Side-chain swaps in a minibinder against archease

The target was archease from Candidatus Desantisbacteria, possibly a single domain of it. Its site was an acidic helix with exposed hydrophobic side chains, together with neighboring loops and a strand.

Target sequence: MKKFKIIEHTADVGIEAYGRNLNELFANAAYGMFSIITNLDKIGEKKIVKIEISQSTLEDLIHSWLDELLFKESVDEILFRKFDVQISLNNFKQKFKLVGKAFGEKFDSKKHHLKTEIKAVTYHQLKIEEIPKRKAGSIYKTRVIFDV

Starting 90-residue binder: PSERNKRLIKILEKIIKLLKDAWERKVSRKEWKEIAKIILELAKEVQKYLKDDEDIEELIEVLKIEIKKPDGAYFYQIIHLTHRLIRKLR

A model of the two together, with the target as the first chain:
């Protein structure tokens, strides 16, 4: 199963990400976002950034997840290529908690090439969909549009 | 880098620190407006030495927009422009 595909909408760009569960969906959406920003093949994994967030909806949670990663990339100049995600319901009903790790390294202009600057993770038509499969459970899908 | 460029980089690094602090403290719109005014003055100081640079011109422009309507729409663009300026000066 592919992790994501790039979609284009007017002057903006986005992804459609897939996962067999929500943890995989969120990791693949982050992988897709960073594939827009840079070429992931040459990024090392020695720096680990931990992220913990809680939100009332899965759409707010994926938005916050991607926005936290974009902030770290933007302010600290860290490029990420690998993501571990664990999502759970917390002790407050209908509140999802995400504990994540992002693996990457500091941007180095001699090693890395920045392709596209992302100006925002938008809420435009943001929705997480569960698509039933006949015998294999479900596939999760989301579209995320970025302002570039 | 030249001694002038080192000074300009330090000013731009102050801008990055202000932006990081604003994010981490989750500042209100009113507080963001005041921070954007401070950043604008720092950017104007850099502009004195970087005439005709498209990134410093755009940085000043988007800061003026944020001051007038401080909704954070240009927050990441401000970060990216500031880092591009730092990279140019290295």
């Amino acid at each position: 199963m592919k992790k994501f595909k790039i979609i284009e909408h007017t002057a903006d760009v986005g992804i459609e990400a897939y996962g067999r569960n929500l943890n995989e969906l969120f990791a693949n959406a982050a992988y897709g976002m960073f594939s827009i920003i840079t070429n992931l093949d040459k990024i090392g994994e020695k720096k680990i950034v931990k992220i913990e967030i809680s939100q009332s909806t899965l759409e707010d949670l994926i938005h916050s997840w991607l926005d936290e990663l974009l902030f770290k990339e933007s302010v600290d100049e860290i490029l990420f290529r690998k993501f571990d995600v664990q999502i759970s319901l917390n002790n407050f009903k209908q509140k999802f908690k995400l504990v994540g790790k992002a693996f990457g390294e500091k941007f180095d202009s001699k090693k890395h090439h920045l392709k596209t600057e992302i100006k925002a993770v938008t809420y435009h038509q943001l929705k997480i969909e569960e698509i039933p499969k006949r015998k294999a459970g479900s596939i999760y899908k989301t579209r995320v549009i970025f302002d570039v | 880098p030249s001694e002038r460029n080192k000074r300009l980089i330090k000013i731009l690094e102050k801008i990055i620190k202000l932006l990081k602090d604003a994010w981490e403290r989750k500042v209100s719109r009113k507080e963001w407006k005041e921070i954007a005014k401070i950043i604008l003055e720092l950017a104007k100081e850099v502009q004195k030495y970087l005439k005709d640079d498209e990134d410093i011109e755009e940085l000043i422009e988007v800061l003026k927009i944020e001051i007038k309507k401080p909704d954070g729409a240009y927050f990441y663009q401000i970060i990216h422009l500031t880092h591009r300026l730092i990279r140019k000066l290295r």

All structures and binding outcomes here were computed, and none was measured.

From binder helix 1, K20 and W23 lay against target F71. From helix 4, Y76, H80 and H83 hydrogen-bonded along the target helix, while R84 and R87 formed salt bridges with target E117 and E77, respectively.

The first candidate, K20Q/R87M, ranked far lower than the start. Binder K20 had paired with target D76, and R87 with target E77. With both charges gone, the binder could not be placed reliably, suggesting that at least one salt bridge mattered.

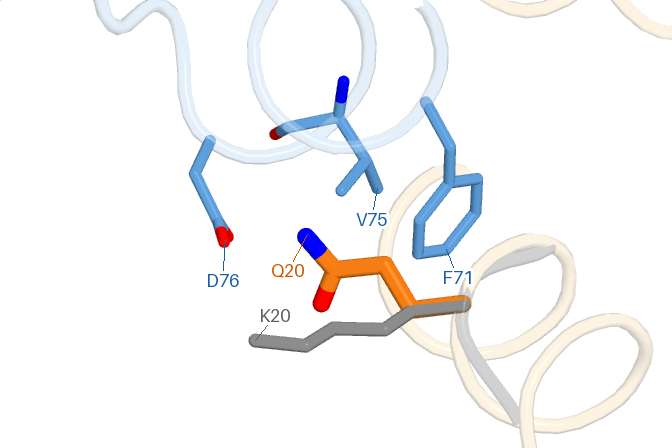
K20Q overlaid on the earlier pose near target F71, V75 and D76, with the old side chain gray, the new one orange and target residues blue. These views use one predicted model apiece and draw its polar contacts as dashes; a bond that most other predictions lack is treated as absent in the text.

H83D/R84E was a much poorer predicted binder, with no trustworthy pose. Binder H83 had hydrogen-bonded to target E77 and the backbone of S74 and V75, while R84 had paired with target E117. Acids facing those glutamates were probably repelled.

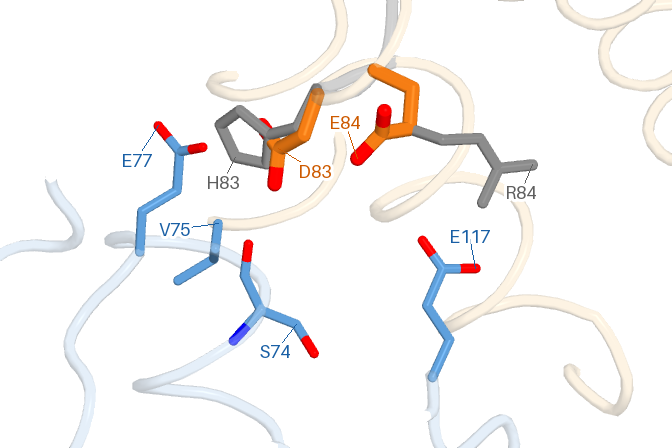
H83D/R84E overlaid on the earlier pose near target S74, V75, E77 and E117.

Predicted binding was far weaker with H83R/R87M, and the placement was uncertain. Methionine could not keep the salt bridge to target E77, and arginine may have been too long to reproduce histidine's hydrogen bonds. Either swap could have been responsible.

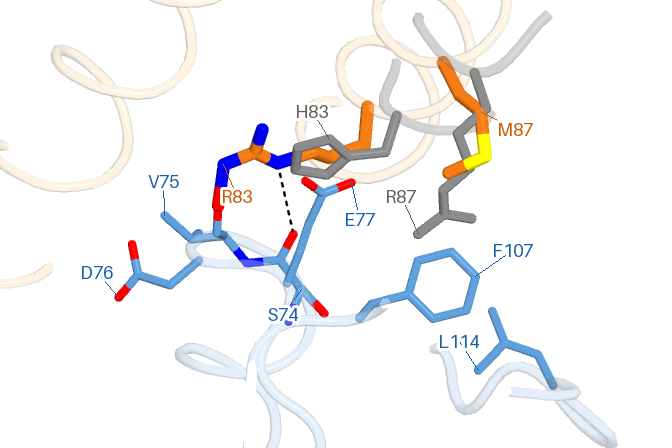
H83R/R87M with target S74, V75, E77 and F107.

I79K ranked far below the start and gave no dependable pose. Binder I79, on helix 4, had rested against target S74. Lysine probably put a long, charged chain where there was little room or water for it.

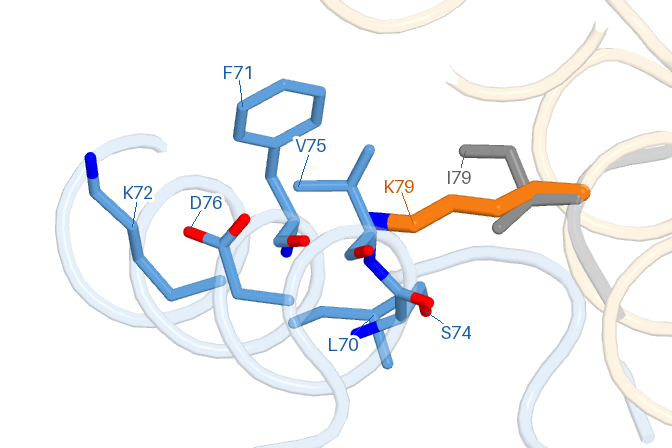
I79K overlaid on the earlier pose near target F71, S74 and V75.

I79A was expected to help greatly and became the best design so far. Though smaller, alanine touched both S74 and V75 of the target. Binder W23 gained a hydrogen bond to target E68, and binder F75 reached target V75. Binder H80 switched its hydrogen bond from target S74 to E73, while Y76 lost contact with target K119. Removing bulk apparently let the helices settle together.

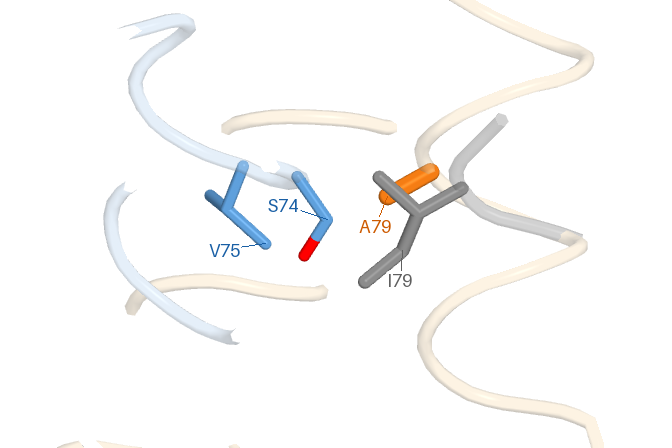
I79A with target S74 and V75.

Built on that design, I16V/A79M ranked far lower and could not be placed with confidence. Binder I16, on helix 1, had only grazed target V75. Methionine crowding the spot that had suited alanine was the likelier cause, though the pair did not isolate it.

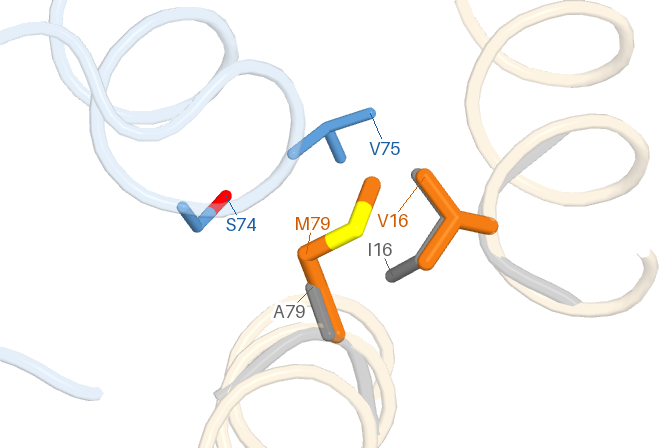
I16V/A79M overlaid on the earlier pose near target S74 and V75.

W23Y/K26R was a better predicted binder, and both swaps were carried forward. Tyrosine kept tryptophan's contacts with target E68 and F71 and added a hydrogen bond to D67. In the adjoining binder loop, arginine made a salt bridge with target E68, which lysine had hardly reached. Both suited this acidic patch, so neither could take sole credit.

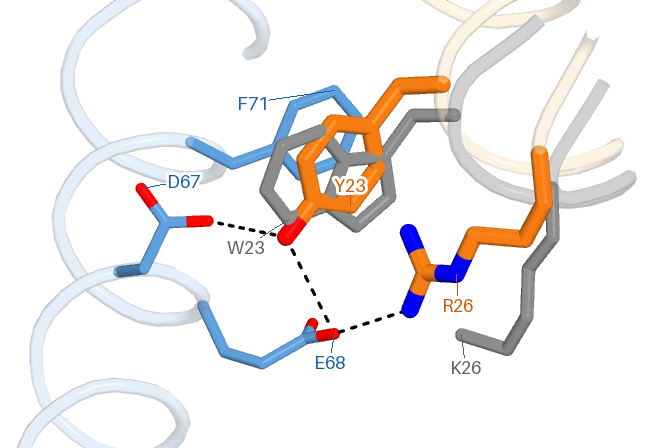
W23Y/K26R with target D67, E68 and F71.

L81I left predicted binding about the same and was not kept. Although this position lay on binder helix 4, neither of these similar side chains made lasting contact with the target.

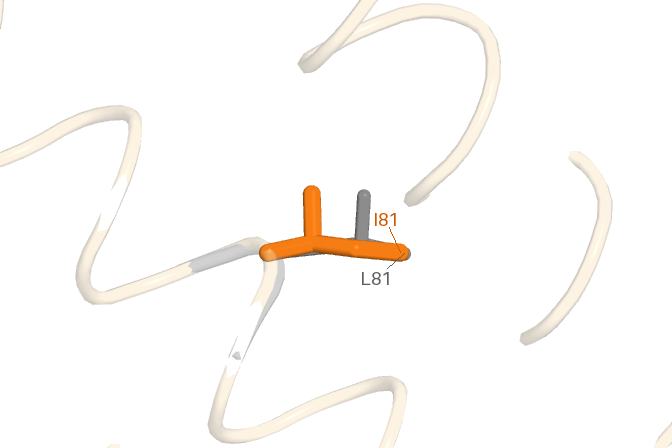
L81I, with no target residue close enough to draw.

A73I/F75H was expected to hurt badly. Binder loop position 73 only brushed target K119 before and after, but histidine at 75 lost phenylalanine's packing against target F71. Binder H80 also moved a hydrogen bond from target S74 to E117. The lost aromatic contact was a plausible cause, though the loop swap may have contributed.

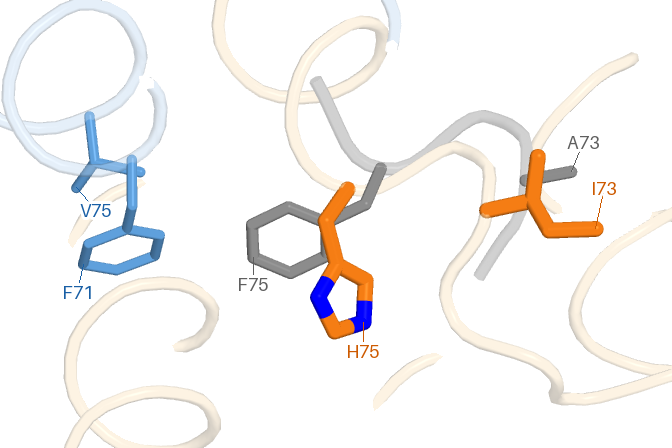
A73I/F75H with target F71 and V75.

With A73E/H83K, predicted binding was much weaker. Binder E73 stayed at the margin, while K83 kept a backbone hydrogen bond to target V75 and formed a salt bridge with E77. However, it also approached target K106, a like charge. Binder Y23 lost its hydrogen bond to target E68, and A79 its contact with target V75. These costs may have outweighed the new bridge.

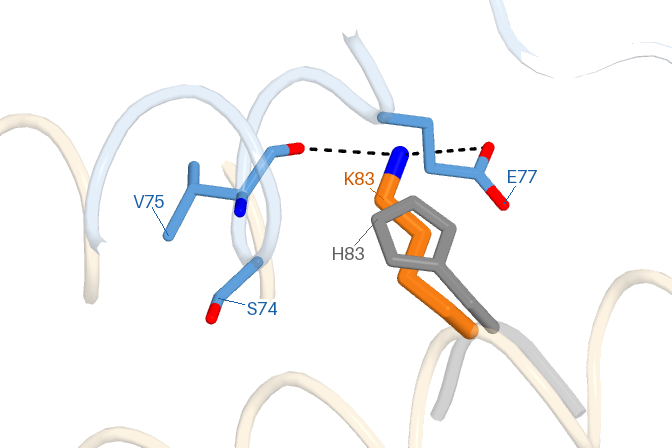
H83K with target S74, V75 and E77.

Y76H/H83Y ranked about level with the best design so far and was set aside. Histidine at 76 kept a hydrogen bond to target D67, lost the one to its backbone and gained one to S74. Tyrosine at 83 still bonded to the backbone of target V75 but no longer to E77. Gains and losses may have canceled.

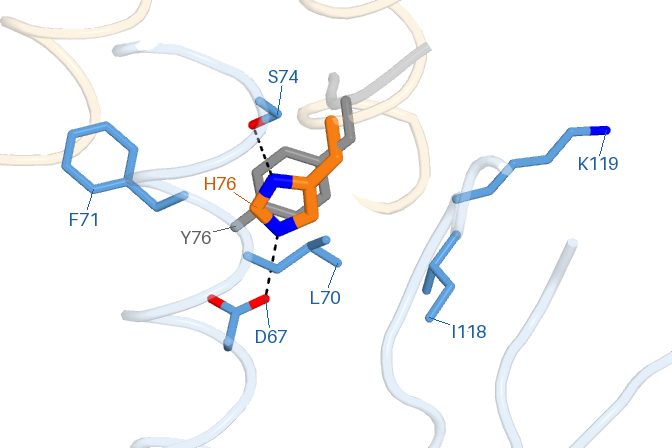
Y76H with target D67, L70, F71 and S74.

K20M/Y76H made little difference to predicted binding and was not adopted. Binder H76 again bonded to target D67 and S74. Methionine at 20 stayed against target V75 but gave up the salt bridge to D76, so that bridge was either dispensable or offset by the histidine.

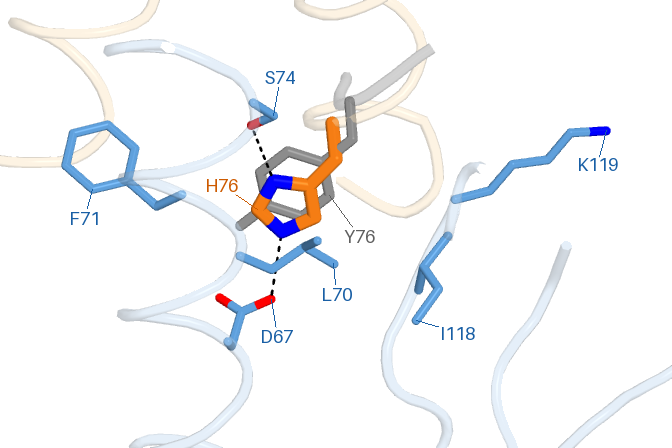
Y76H with target D67, F71, S74 and K119.

E24M/H80S ranked lower. Methionine on binder helix 1 made fuller contact with target F71. Serine at 80 hydrogen-bonded to target E117 but lost histidine's packing and its bonds to target E73 and S74. It was probably too short to span that part of the site, although its effect was not isolated.

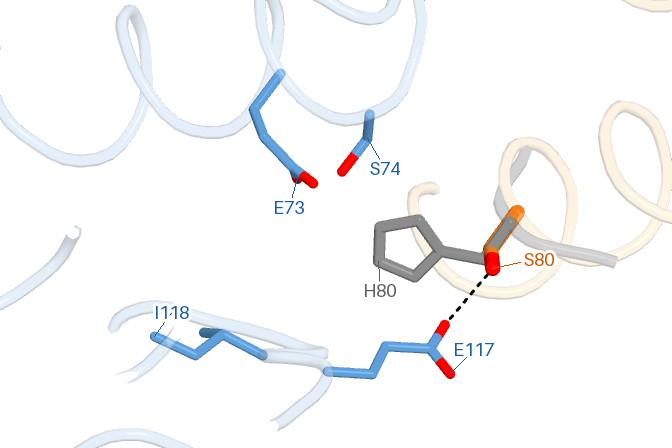
H80S with target E73, S74 and E117.

I35T was expected neither to help nor to hurt, and was dropped. Binder F75 regained contact with target V75, but position 35, on helix 2, had no steady part in the interface with either residue.

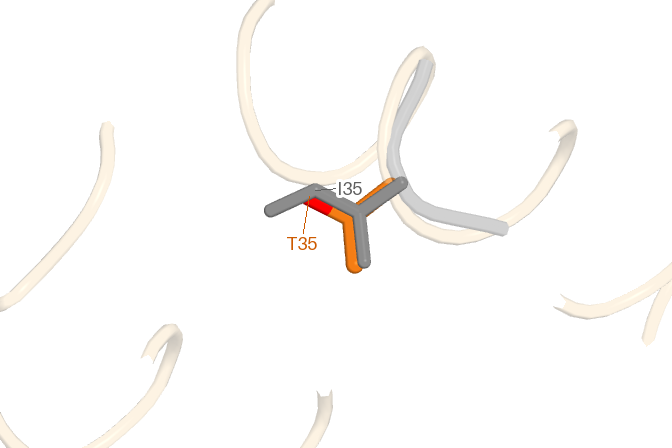
I35T, with no target residue near enough to show.

I16F was a far poorer predicted binder, lacking any reliable pose. Isoleucine had only skimmed target V75, but light contact need not mean spare room. The larger ring may have crowded the interface or disturbed the binder's own packing.

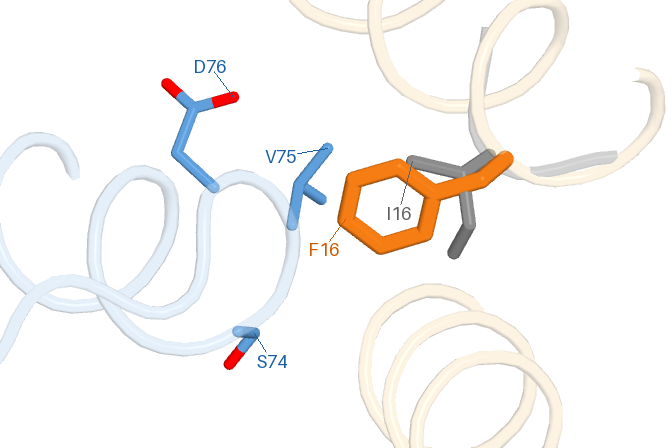
I16F overlaid on the earlier pose near target S74, V75 and D76.

Predicted binding was stronger with Y76H/H83N, which became the best design so far. Binder H76 bonded to target D67 and S74 while lying against L70 and F71. Asparagine at 83 gave up the hydrogen bond to target E77 but bonded to the backbone of both S74 and V75. Binder Y23 traded its bond to the side chain of target E68 for backbone bonds to D67 and E68, and binder E24 settled against target F71. Since Y76H had brought no net gain alongside tyrosine at 83, the compact amide probably fitted better there, at least in this pairing.

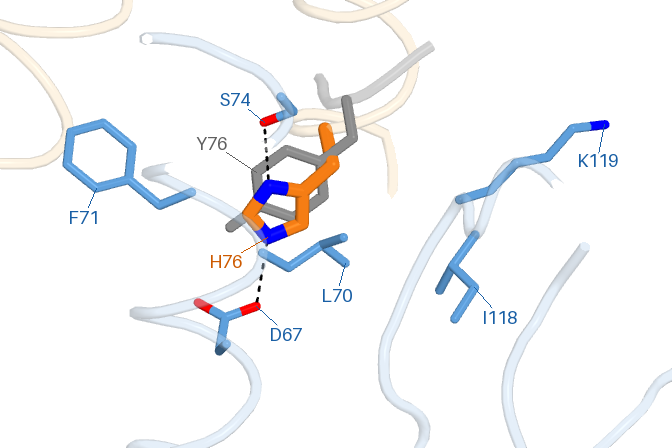
Y76H with target D67, L70, F71 and S74.

On this new background, Y23K was expected to hurt greatly. Lysine formed a salt bridge with target D67 and still touched F71, but tyrosine's bonds to the target backbone vanished, as did the bridge from binder R26 to target E68. A complementary charge seemed a poor substitute for that network.

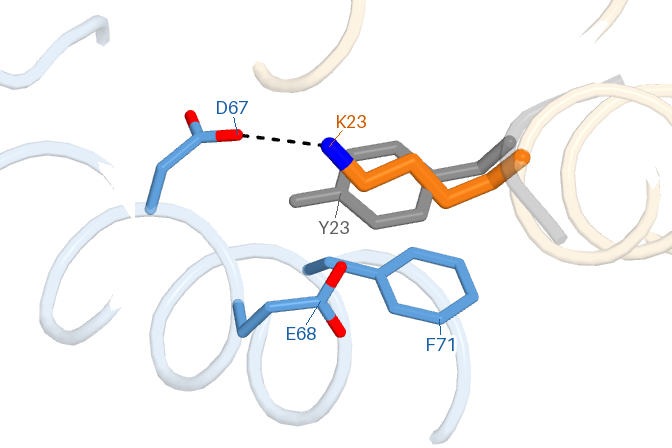
Y23K with target D67, E68 and F71.

Y23E ranked far lower, and no convincing complex emerged. It removed the ring that had covered target F71 and presumably brought a repelling charge toward target D67 and E68.

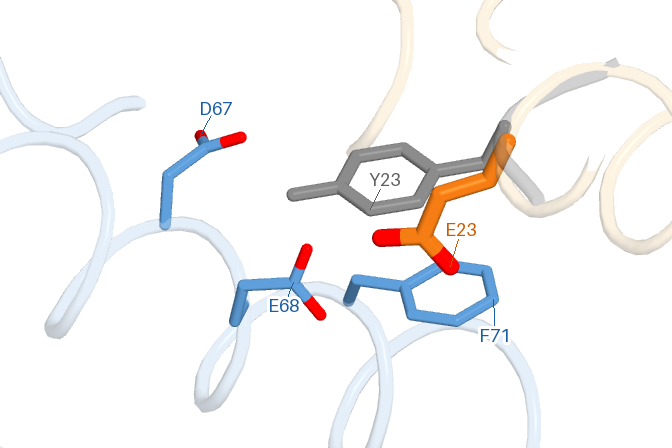
Y23E overlaid on the earlier pose near target D67, E68 and F71.

I16V/Q77D ranked about the same and was not kept. Valine, like isoleucine, just grazed target V75. Aspartate on binder helix 4 kept glutamine's contact with target K119 but sat near E117, so attraction and repulsion may have balanced. The tolerance of valine here also pointed to methionine as the problem in I16V/A79M.

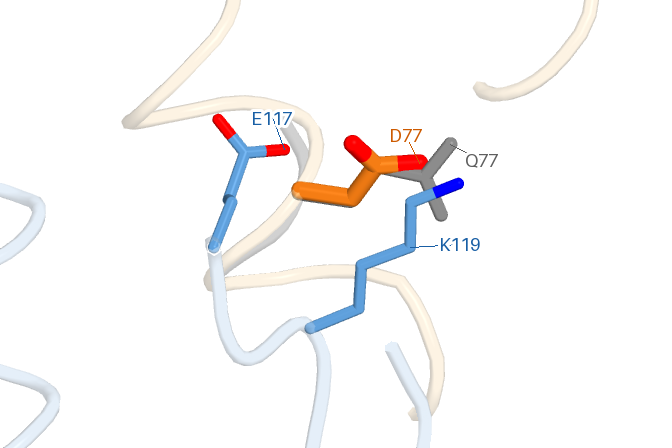
Q77D with target E117 and K119.

The best design overall carried W23Y/K26R/Y76H/I79A/H83N. It ranked far higher than the start, with a confidently predicted interface.

Final sequence: PSERNKRLIKILEKIIKLLKDAYERRVSRKEWKEIAKIILELAKEVQKYLKDDEDIEELIEVLKIEIKKPDGAYFHQIAHLTNRLIRKLR

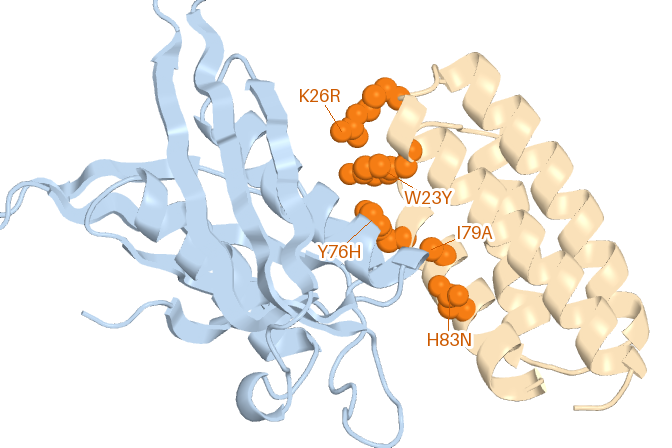
The whole final complex, with the target pale blue, the binder pale orange and side chains that differ from the start as orange spheres.

The predictions favored a binder that fitted closely around target F71, S74 and V75 and offered polar partners to the surrounding acids. The clearest preference was for a small side chain, alanine, at binder position 79. Around it, they favored aromatic Y23 and F75 against target F71, and hydrogen bonding from binder Y23, H76, H80 and N83. Binder K20, R26, R84 and R87 supplied positive charges for target D76, E68, E117 and E77, respectively, though K20 appeared replaceable. Several of these preferences rested only on paired swaps.

The predictions argued against long side chains at binder position 79, a bulky ring at 16 and either charge at 23. Less directly, they disfavored charged residues at 83, histidine at 75, serine at 80 and loss of the arginines at 84 and 87. Even on this acidic site, added positive charge was not expected to make up for lost packing and hydrogen bonds.